# Side-chain swaps in a minibinder against bacterial shikimate kinase

The starting design was a helical minibinder of 82 residues, modelled against bacterial shikimate kinase.

Target sequence: MKIFLIGYRCTGKTTIGGILAQCLNFDFIDTDRLIEQHLESTILEIIEKQGWEKFRQIEKQTLLNTKKKINTVIATGGGIIIDHDNQQFIRKHGFCVWLDADIKTIMDRLNTDNKTRTSRPPLTNKDLFIETNEIVKIRKPLYKNTAHIRIDVSFHTPEEIVNIIDRRLKDVRQ

Starting binder sequence: SEEELRKELIERARKFVRELAEKMGLTEEEANRIFEVIARFIERRPELAKRLLKELEEKRGELVKMSAEDVRTEILMYRAPF

This is the structural model for those sequences.
């Protein structure tokens, strides 16, 4: 069995995925981490040097290389669902969980992360909100079309989310 | 400097959008909506925006076949780093 976690950045895919894998005695893969480890570069560096199209090709190949994995939880990048072929692969080859959070939760986590210096102070926070909200709104239909289940993570601990996923997996296995 | 890069990229983006608007027959409002998305990206991430602009310029042939809103959505959805 393969379990894919999808959702926008900062929704807890890596943390929840790691705990879920331990709970199930499954392997854990984070596709973004795997890309960065393999290329010995950050995703931002890859994009700066080689461009978005090359990054999306690497992302797609990394996803395809999971085809024969069994008993594995796979956390994916927030943009993995942009490519329709990736949507079809995820939905066909595993059980897909969409970790969804409200915009306030996403913004709170983005503001506490070590983000790059890309804009000026105070105006930066307003522009980040506008940009994030637009991206999340555009991507939501793609997450919805790919996912087998949606879980709102805004007001739950990672352990609570894992328990919800585990219950839903038992229903599917029956 | 980053400020010099931002100024250079803004001018490059204005030229790109102007040329795109002429080929697509865009209204001033439509062109401004596309420019705004690029300009916000330049402000936040000028080094990545340099790559974005290069790729948009290379894809002009594809972009002119799209609607103005689809071009704008392409920039927001496809080119966001994560």
């Amino acid at each position: 069995m393969k379990i894919f976690l999808i959702g926008y950045r900062c929704t807890g895919k890596t943390t929840i995925g790691g705990i879920l894998a331990q709970c199930l005695n499954f392997d854990f893969i984070d596709t973004d981490r795997l890309i960065e480890q393999h290329l010995e570069s950050t995703i931002l560096e890859i994009i700066e040097k080689q461009g978005w199209e090359k990054f999306r090709q690497i992302e797609k190949q990394t996803l395809l290389n999971t085809k024969k994995k069994i008993n594995t939880v796979i956390a994916t990048g927030g943009g993995i669902i942009i490519d329709h072929d990736n949507q079809q692969f995820i939905r066909k080859h595993g059980f897909c969980v969409w970790l969804d959070a409200d915009i306030k939760t996403i913004m709170d986590r983005l503001n506490t992360d070590n983000k790059t210096r890309t804009s000026r102070p105070p105006l930066t926070n307003k522009d980040l909100f506008i940009e994030t909200n637009e991206i999340v709104k555009i991507r939501k239909p793609l997450y919805k079309n790919t996912a087998h289940i949606r879980i709102d993570v805004s007001f739950h601990t990672p352990e609570e989310i894992v328990n919800i996923i585990d219950r839903r997996l038992k229903d599917v296995r029956q | 400097s980053e400020e010099e890069l931002r100024k250079e990229l803004i001018e490059r983006a204005r030229k790109f959008v102007r040329e795109l608007a002429e080929k697509m027959g865009l209204t001033e409002e439509e062109a401004n909506r596309i420019f705004e998305v690029i300009a916000r990206f330049i402000e936040r991430r000028p080094e990545l925006a340099k790559r974005l602009l290069k790729e948009l310029e290379e894809k002009r042939g594809e972009l002119v076949k799209m609607s103005a809103e689809d071009v704008r959505t392409e920039i927001l959805m496809y080119r966001a780093p994560f």

The binder's F41, L48, R51, L52 and E55 gathered around target W52. Its fourth helix laid T73, L76 and M77 against target I138, while its R40, R44 and R72 formed salt bridges with target E131 or E134. The chain ended with F82 resting against target R9, I43 and L44.

All structures and effects on binding described here were computed, and none was measured. Each step applied its swaps to the running best, initially the starting design.

Step 1. Swapping R to N at position 40 and M to W at position 77 gave a poorer predicted binder. Binder R40 had paired with target E134, and binder M77 had lain against target I82 and I138. The variant could not be placed reliably, so lost charge and excess bulk remained only possible explanations.

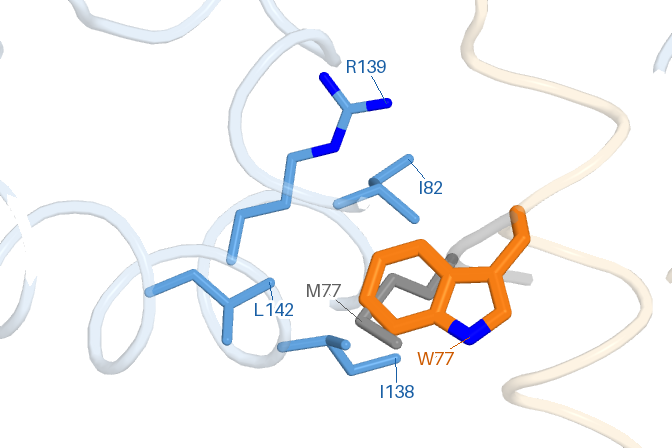
The M to W swap at binder position 77, with the old side chain gray, the new one orange, and target I82, I138, R139 and L142 blue. The close-ups each come from a single predicted structure, whose polar contacts are dashed; the text goes by what most predictions agree on, which may be fewer bonds.

Step 2. With R to V at position 40 and R to D at position 51, the modelled interface deteriorated sharply. Binder R51 had hydrogen-bonded to the backbone of target E48 and K49, a role for which a short, acidic side chain is poorly equipped. No dependable binding arrangement emerged, however, leaving the cause uncertain.

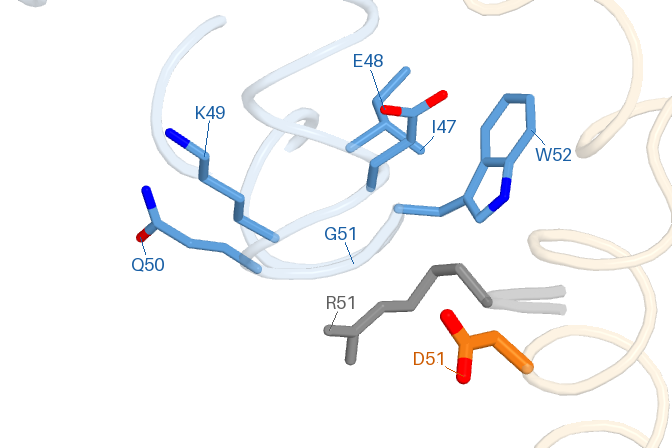
The R to D swap at binder position 51, with target I47 through W52.

Step 3. Changing E to R at position 47 and L to Y at position 76 greatly improved the modelled interface, and the variant became the running best. Binder residue 47 stayed against target E48, where a positive charge plausibly suited better than a negative one. Binder Y76 kept the leucine's contacts with target E134 and I138 and also reached I135. Neither swap was tested alone.

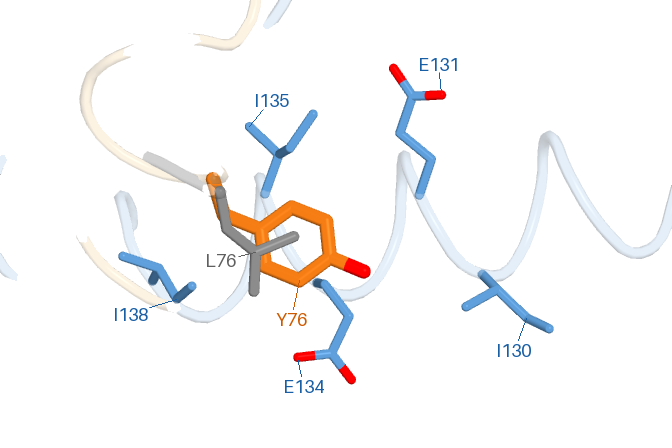
The L to Y swap at binder position 76, with target I130, E131, E134, I135 and I138.

Step 4. The combination of Y to L at position 76, R to V at position 79 and A to D at position 80 was computed to be favorable. Binder D80 added a salt bridge to target R9 and a hydrogen bond to target Y8, a likely benefit that alanine's side chain could not offer. Binder V79 lost the arginine's contact with target W52, while the restored leucine met target E131, E134, I135 and I138. The running best now carried R47, V79 and D80.

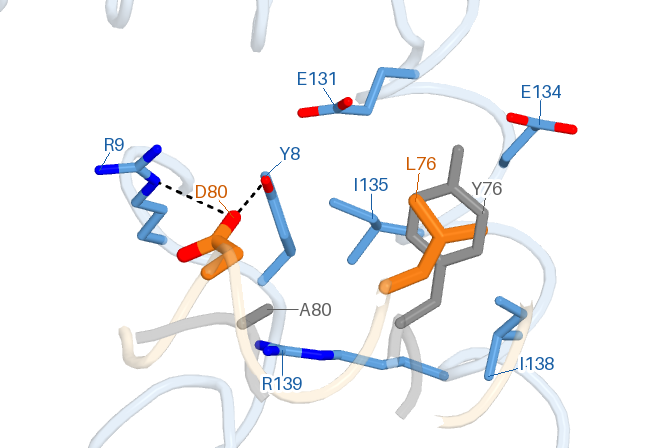
The swaps Y to L at binder position 76 and A to D at 80, with target residues including Y8, R9, I135 and I138.

Step 5. After R to E at position 40 and R to Q at position 44, the modelled interface deteriorated. Both arginines had formed salt bridges with target E131. These disappeared, and binder E40 sat near the like charge of target D127, suggesting that this acidic surface preferred positive partners.

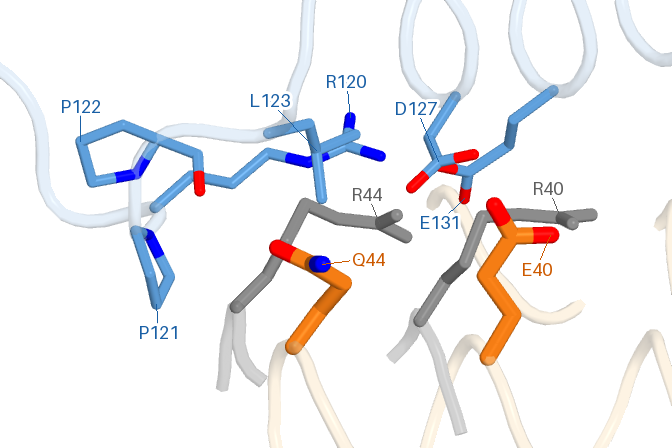
The swaps R to E at binder position 40 and R to Q at 44, with target residues including L123, D127 and E131.

Step 6. Swapping Y to I at position 78 and P to L at position 81 produced a much poorer predicted binder. Binder I78 still met target W52. Binder L81 touched target I47 and W52 but lacked the proline's backbone hydrogen bond to target R56. Proline's rigid ring may have kept the tail in shape, although the effects of the swaps were not separated.

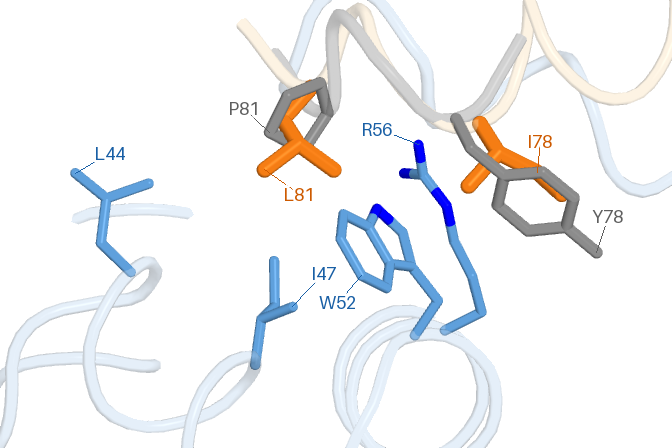
The swaps P to L at binder position 81 and Y to I at 78, with target L44, I47, W52 and R56.

Step 7. Changing E to K at position 43 and F to Q at position 82 left predicted binding about the same, and neither swap was kept. Binder residue 43 only grazed the target in either form. Binder Q82 retained contact with target I43 and the backbone of G78 but gave up target R9, L44 and R139. The contacts did not explain why these losses were tolerated.

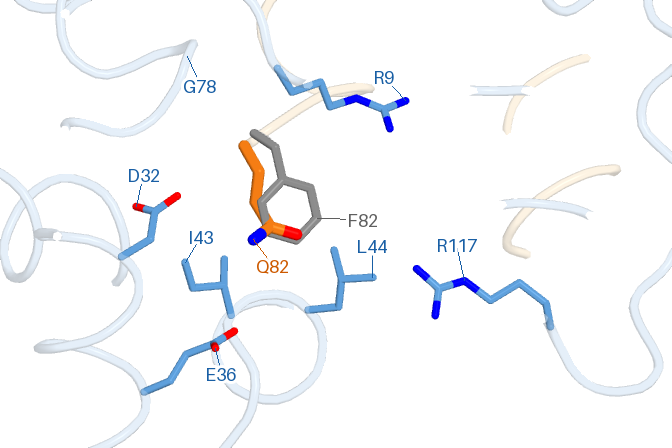
The F to Q swap at binder position 82, with target residues including R9, I43, L44 and G78.

Step 8. Together, R to H at position 44 and R to Y at position 45 were computed to be strongly unfavorable. Binder H44 lay against target L123, and binder residue 45 moved from target L44 to R120 and P121. Neither binder position 40 nor 44 now formed a salt bridge with target E131. A shorter, mostly uncharged histidine was probably a weak substitute for arginine.

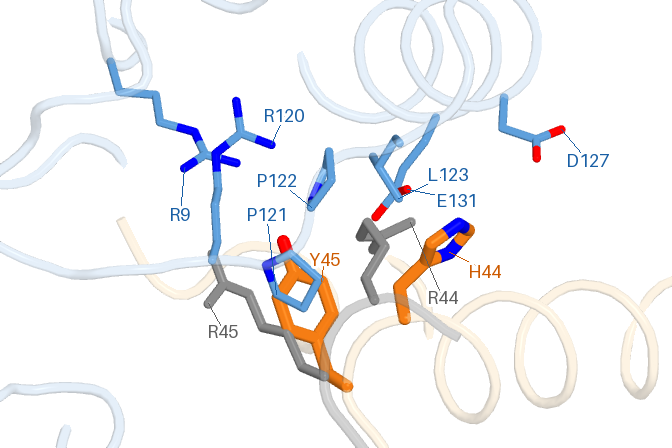
The swaps R to H at binder position 44 and R to Y at 45, with target residues including R120, P121, L123 and E131.

Step 9. With R to M at position 40, D to E at position 80 and F to M at position 82, predicted binding was essentially unchanged, and the running best stood. Binder M40 traded a salt bridge for packing against target L123, D127 and E131. Binder E80 preserved the pairing with target R9, and binder M82 still met target I43 and L44. Each may have been an adequate substitute, or their effects may have cancelled.

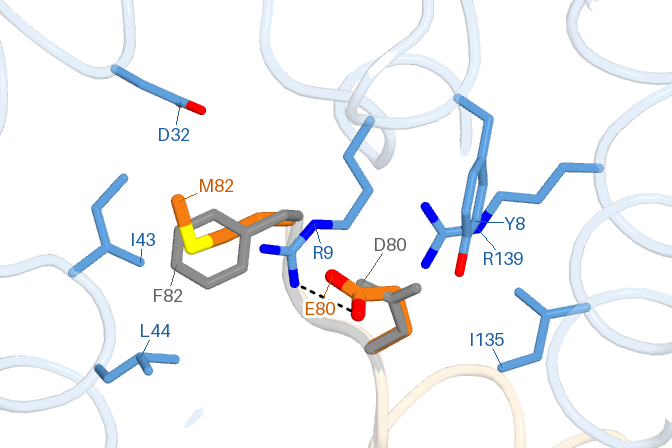
The swaps F to M at binder position 82 and D to E at 80, with target residues including Y8, R9, I43 and L44.

Step 10. The swaps R to K at position 33, R to V at position 47 and L to A at position 52 made a poorer predicted binder. Binder residue 33 had been marginal to the interface. Binder V47 and A52 still touched target E48 and W52, respectively, but valine offered no complementary charge and alanine less surface for the ring. Either could have mattered, as could binder R51 losing contact with target W52.

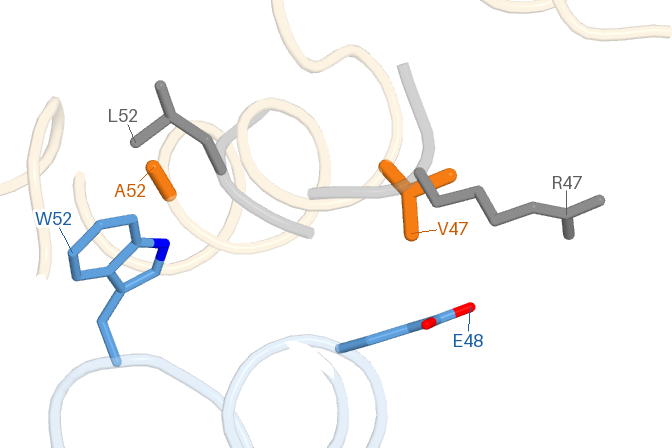
The swaps R to V at binder position 47 and L to A at 52, with target E48 and W52.

Step 11. On swapping V to W at position 37, L to W at position 76 and F to Y at position 82, the modelled interface deteriorated markedly. Binder W37 found no lasting contact, while binder W76 and Y82 kept much the same neighbors as their predecessors. The extra bulk may have shifted the fit, since binder R40 lost its salt bridge to target E131 and binder residue 82 its backbone hydrogen bond to target R139.

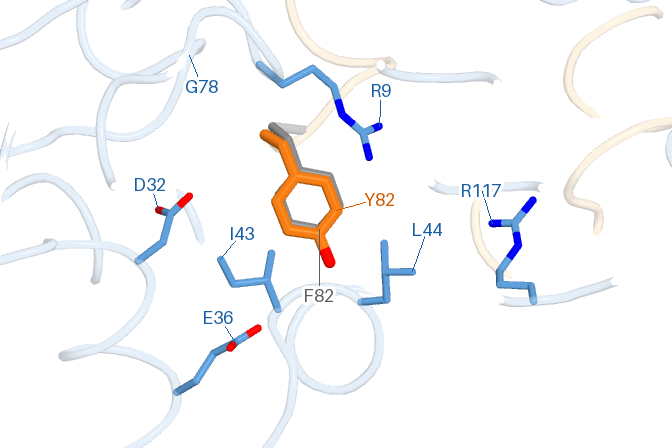
The F to Y swap at binder position 82, with target residues including R9, I43, L44 and G78.

Step 12. Changing Y to K at position 78 and D to E at position 80 gave a better predicted binder, and both swaps entered the running best. Binder K78 maintained the tyrosine's packing and backbone hydrogen bond with target W52. The longer binder E80 kept the salt bridge to target R9 and now also lay against that residue, although the hydrogen bond to target Y8 was gone. Because E80 had brought no net gain with its companions in step 9, lysine may have contributed.

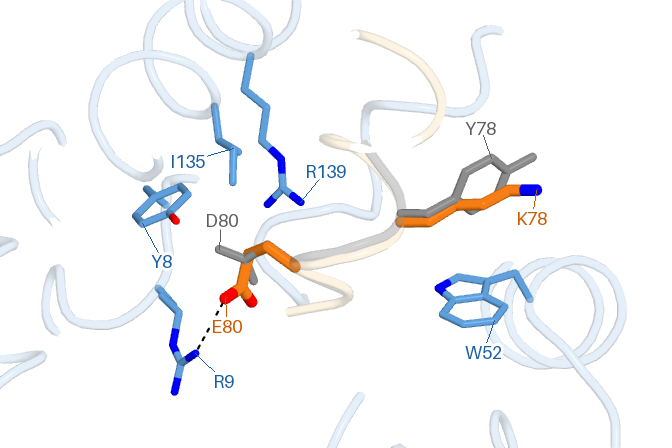
The swaps D to E at binder position 80 and Y to K at 78, with target Y8, R9, W52, I135 and R139.

Step 13. The pair L to N at position 48 and F to L at position 82 was computed to be roughly neutral and was not carried forward. Binder N48 lost contact with target E48 but hydrogen-bonded to the backbone of target L44. Binder L82 retained only target I43. The new hydrogen bond may have offset the reduced packing.

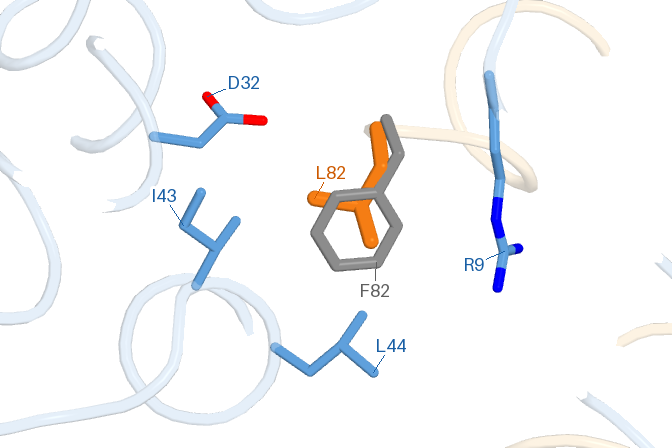
The F to L swap at binder position 82, with target R9, D32, I43 and L44.

Step 14. Swapping E to Y at position 43 and R to A at position 51 yielded a far poorer predicted binder. Binder residue 43 remained at the fringe. Binder A51 merely brushed the surface where arginine had stretched along target E48, Q50, G51 and W52 and bonded to the backbone of E48 and K49. That loss was the likelier cause.

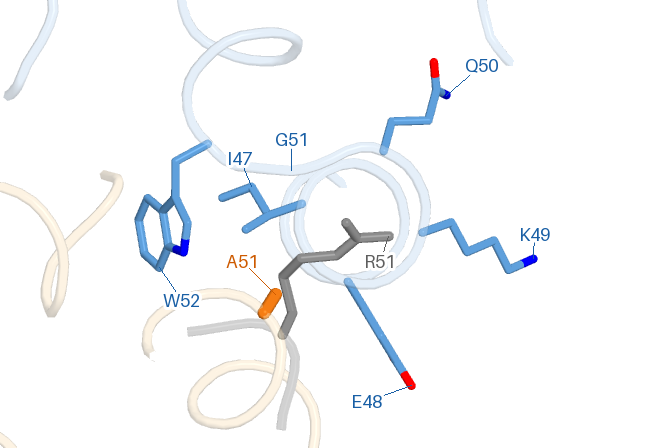
The R to A swap at binder position 51, with target I47 through W52.

Step 15. With R to Q at position 6, R to Y at position 51 and L to H at position 76, the modelled interface deteriorated severely. Binder Q6 removed a like-charge approach to target R120. However, binder Y51 met only target E48, without the backbone hydrogen bonds, and binder H76 lost target E131 and I135. Size alone apparently could not replace arginine at position 51.

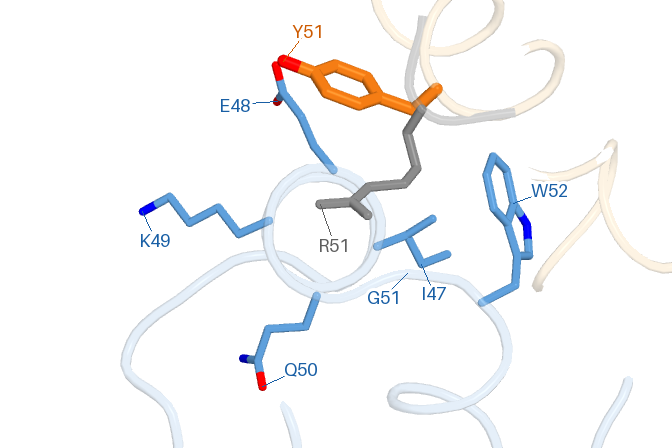
The R to Y swap at binder position 51, with target I47 through W52.

Step 16. Changing E to R at position 43 and R to Q at position 51 was computed to be unfavorable. Binder R43 gained a salt bridge with target D127. Binder Q51 still hydrogen-bonded to the backbone of target E48 but no longer reached K49, Q50 or W52. Partial mimicry of arginine, or the new salt bridge, may explain why the loss was milder than in other variants lacking R51.

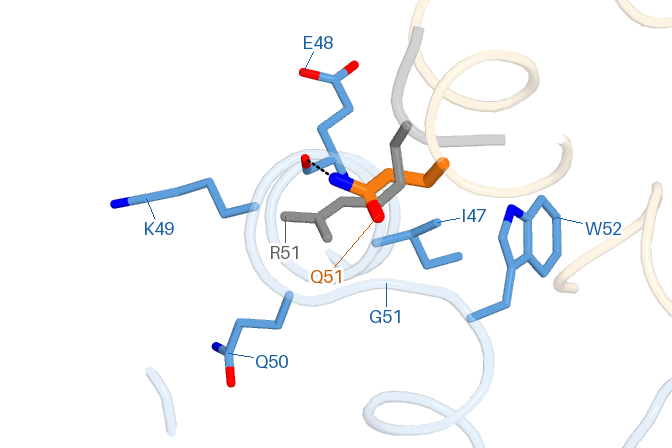
The R to Q swap at binder position 51, with target I47 through W52.

Step 17. After E to G at position 80 and F to Q at position 82, the design was a much poorer predicted binder. Binder G80 kept its backbone hydrogen bond to target R139 but had no side chain for target Y8, R9 or I135. Since binder Q82 had been tolerated in step 7, the missing glutamate, perhaps compounded by glycine's flexibility, was the more probable cause.

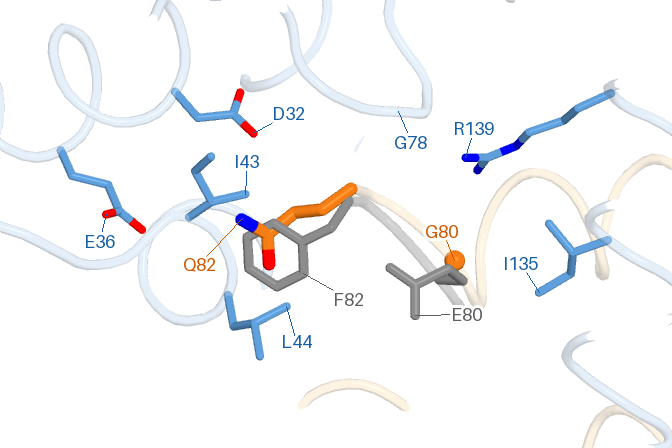
The swaps F to Q at binder position 82 and E to G at 80, with target residues including I43, L44, I135 and R139.

Step 18. Swapping K to Y at position 78 and F to Q at position 82 made the modelled interface deteriorate. Binder Y78 met target W52 as lysine had. Binder Q82 gained hydrogen bonds to target D32, G78 and G79 but lost target R9, L44 and R139. Alongside steps 7 and 12, this suggested a preference for lysine at position 78 that its own contacts did not explain.

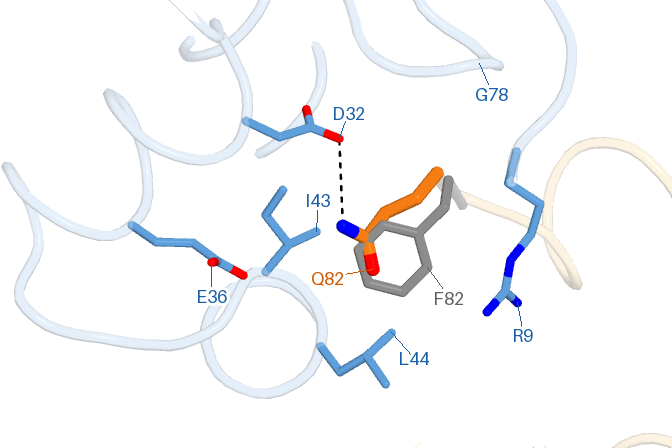
The F to Q swap at binder position 82, with target R9, D32, E36, I43, L44 and G78.

The best design overall came from step 12 and was a far better predicted binder than the start, with a confidently modelled interface. Its net swaps were E to R at position 47, Y to K at position 78, R to V at position 79 and A to E at position 80.

Final binder sequence: SEEELRKELIERARKFVRELAEKMGLTEEEANRIFEVIARFIERRPRLAKRLLKELEEKRGELVKMSAEDVRTEILMKVEPF

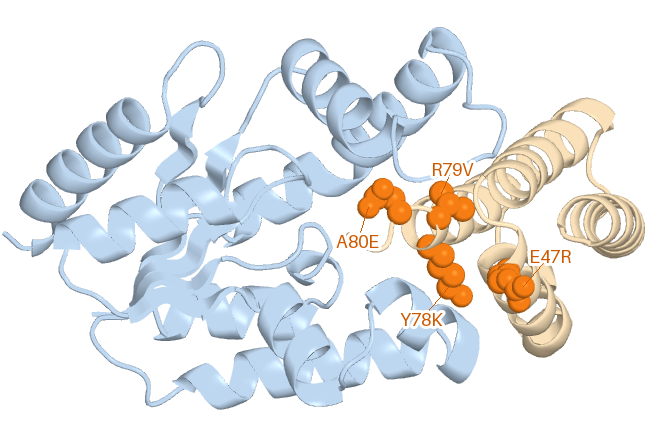
The final complex, with the target pale blue, the binder pale orange and side chains differing from the start as orange spheres.

Although swaps were always combined, the predictions pointed to three regions. Around target W52, they favored arginine at binder position 51, long enough to lie along the surface while hydrogen-bonding to its backbone. Every variant replacing it fared worse. Binder R47 beside target E48, and binder L52 and K78 against the tryptophan, appeared to support it.

At target Y8 and R9, the predictions favored an acidic side chain at binder position 80, followed by proline. Along target E131 to I138, they favored positive charge facing the glutamates, notably binder R44, with binder L76 and M77 covering the isoleucines. Binder positions 48 and 82 seemed more permissive, as was position 40 when given methionine.

Poorer predictions accompanied tryptophan at binder position 76 or 77, an acid at position 40 near target D127, and a tail lacking its acidic residue or its proline.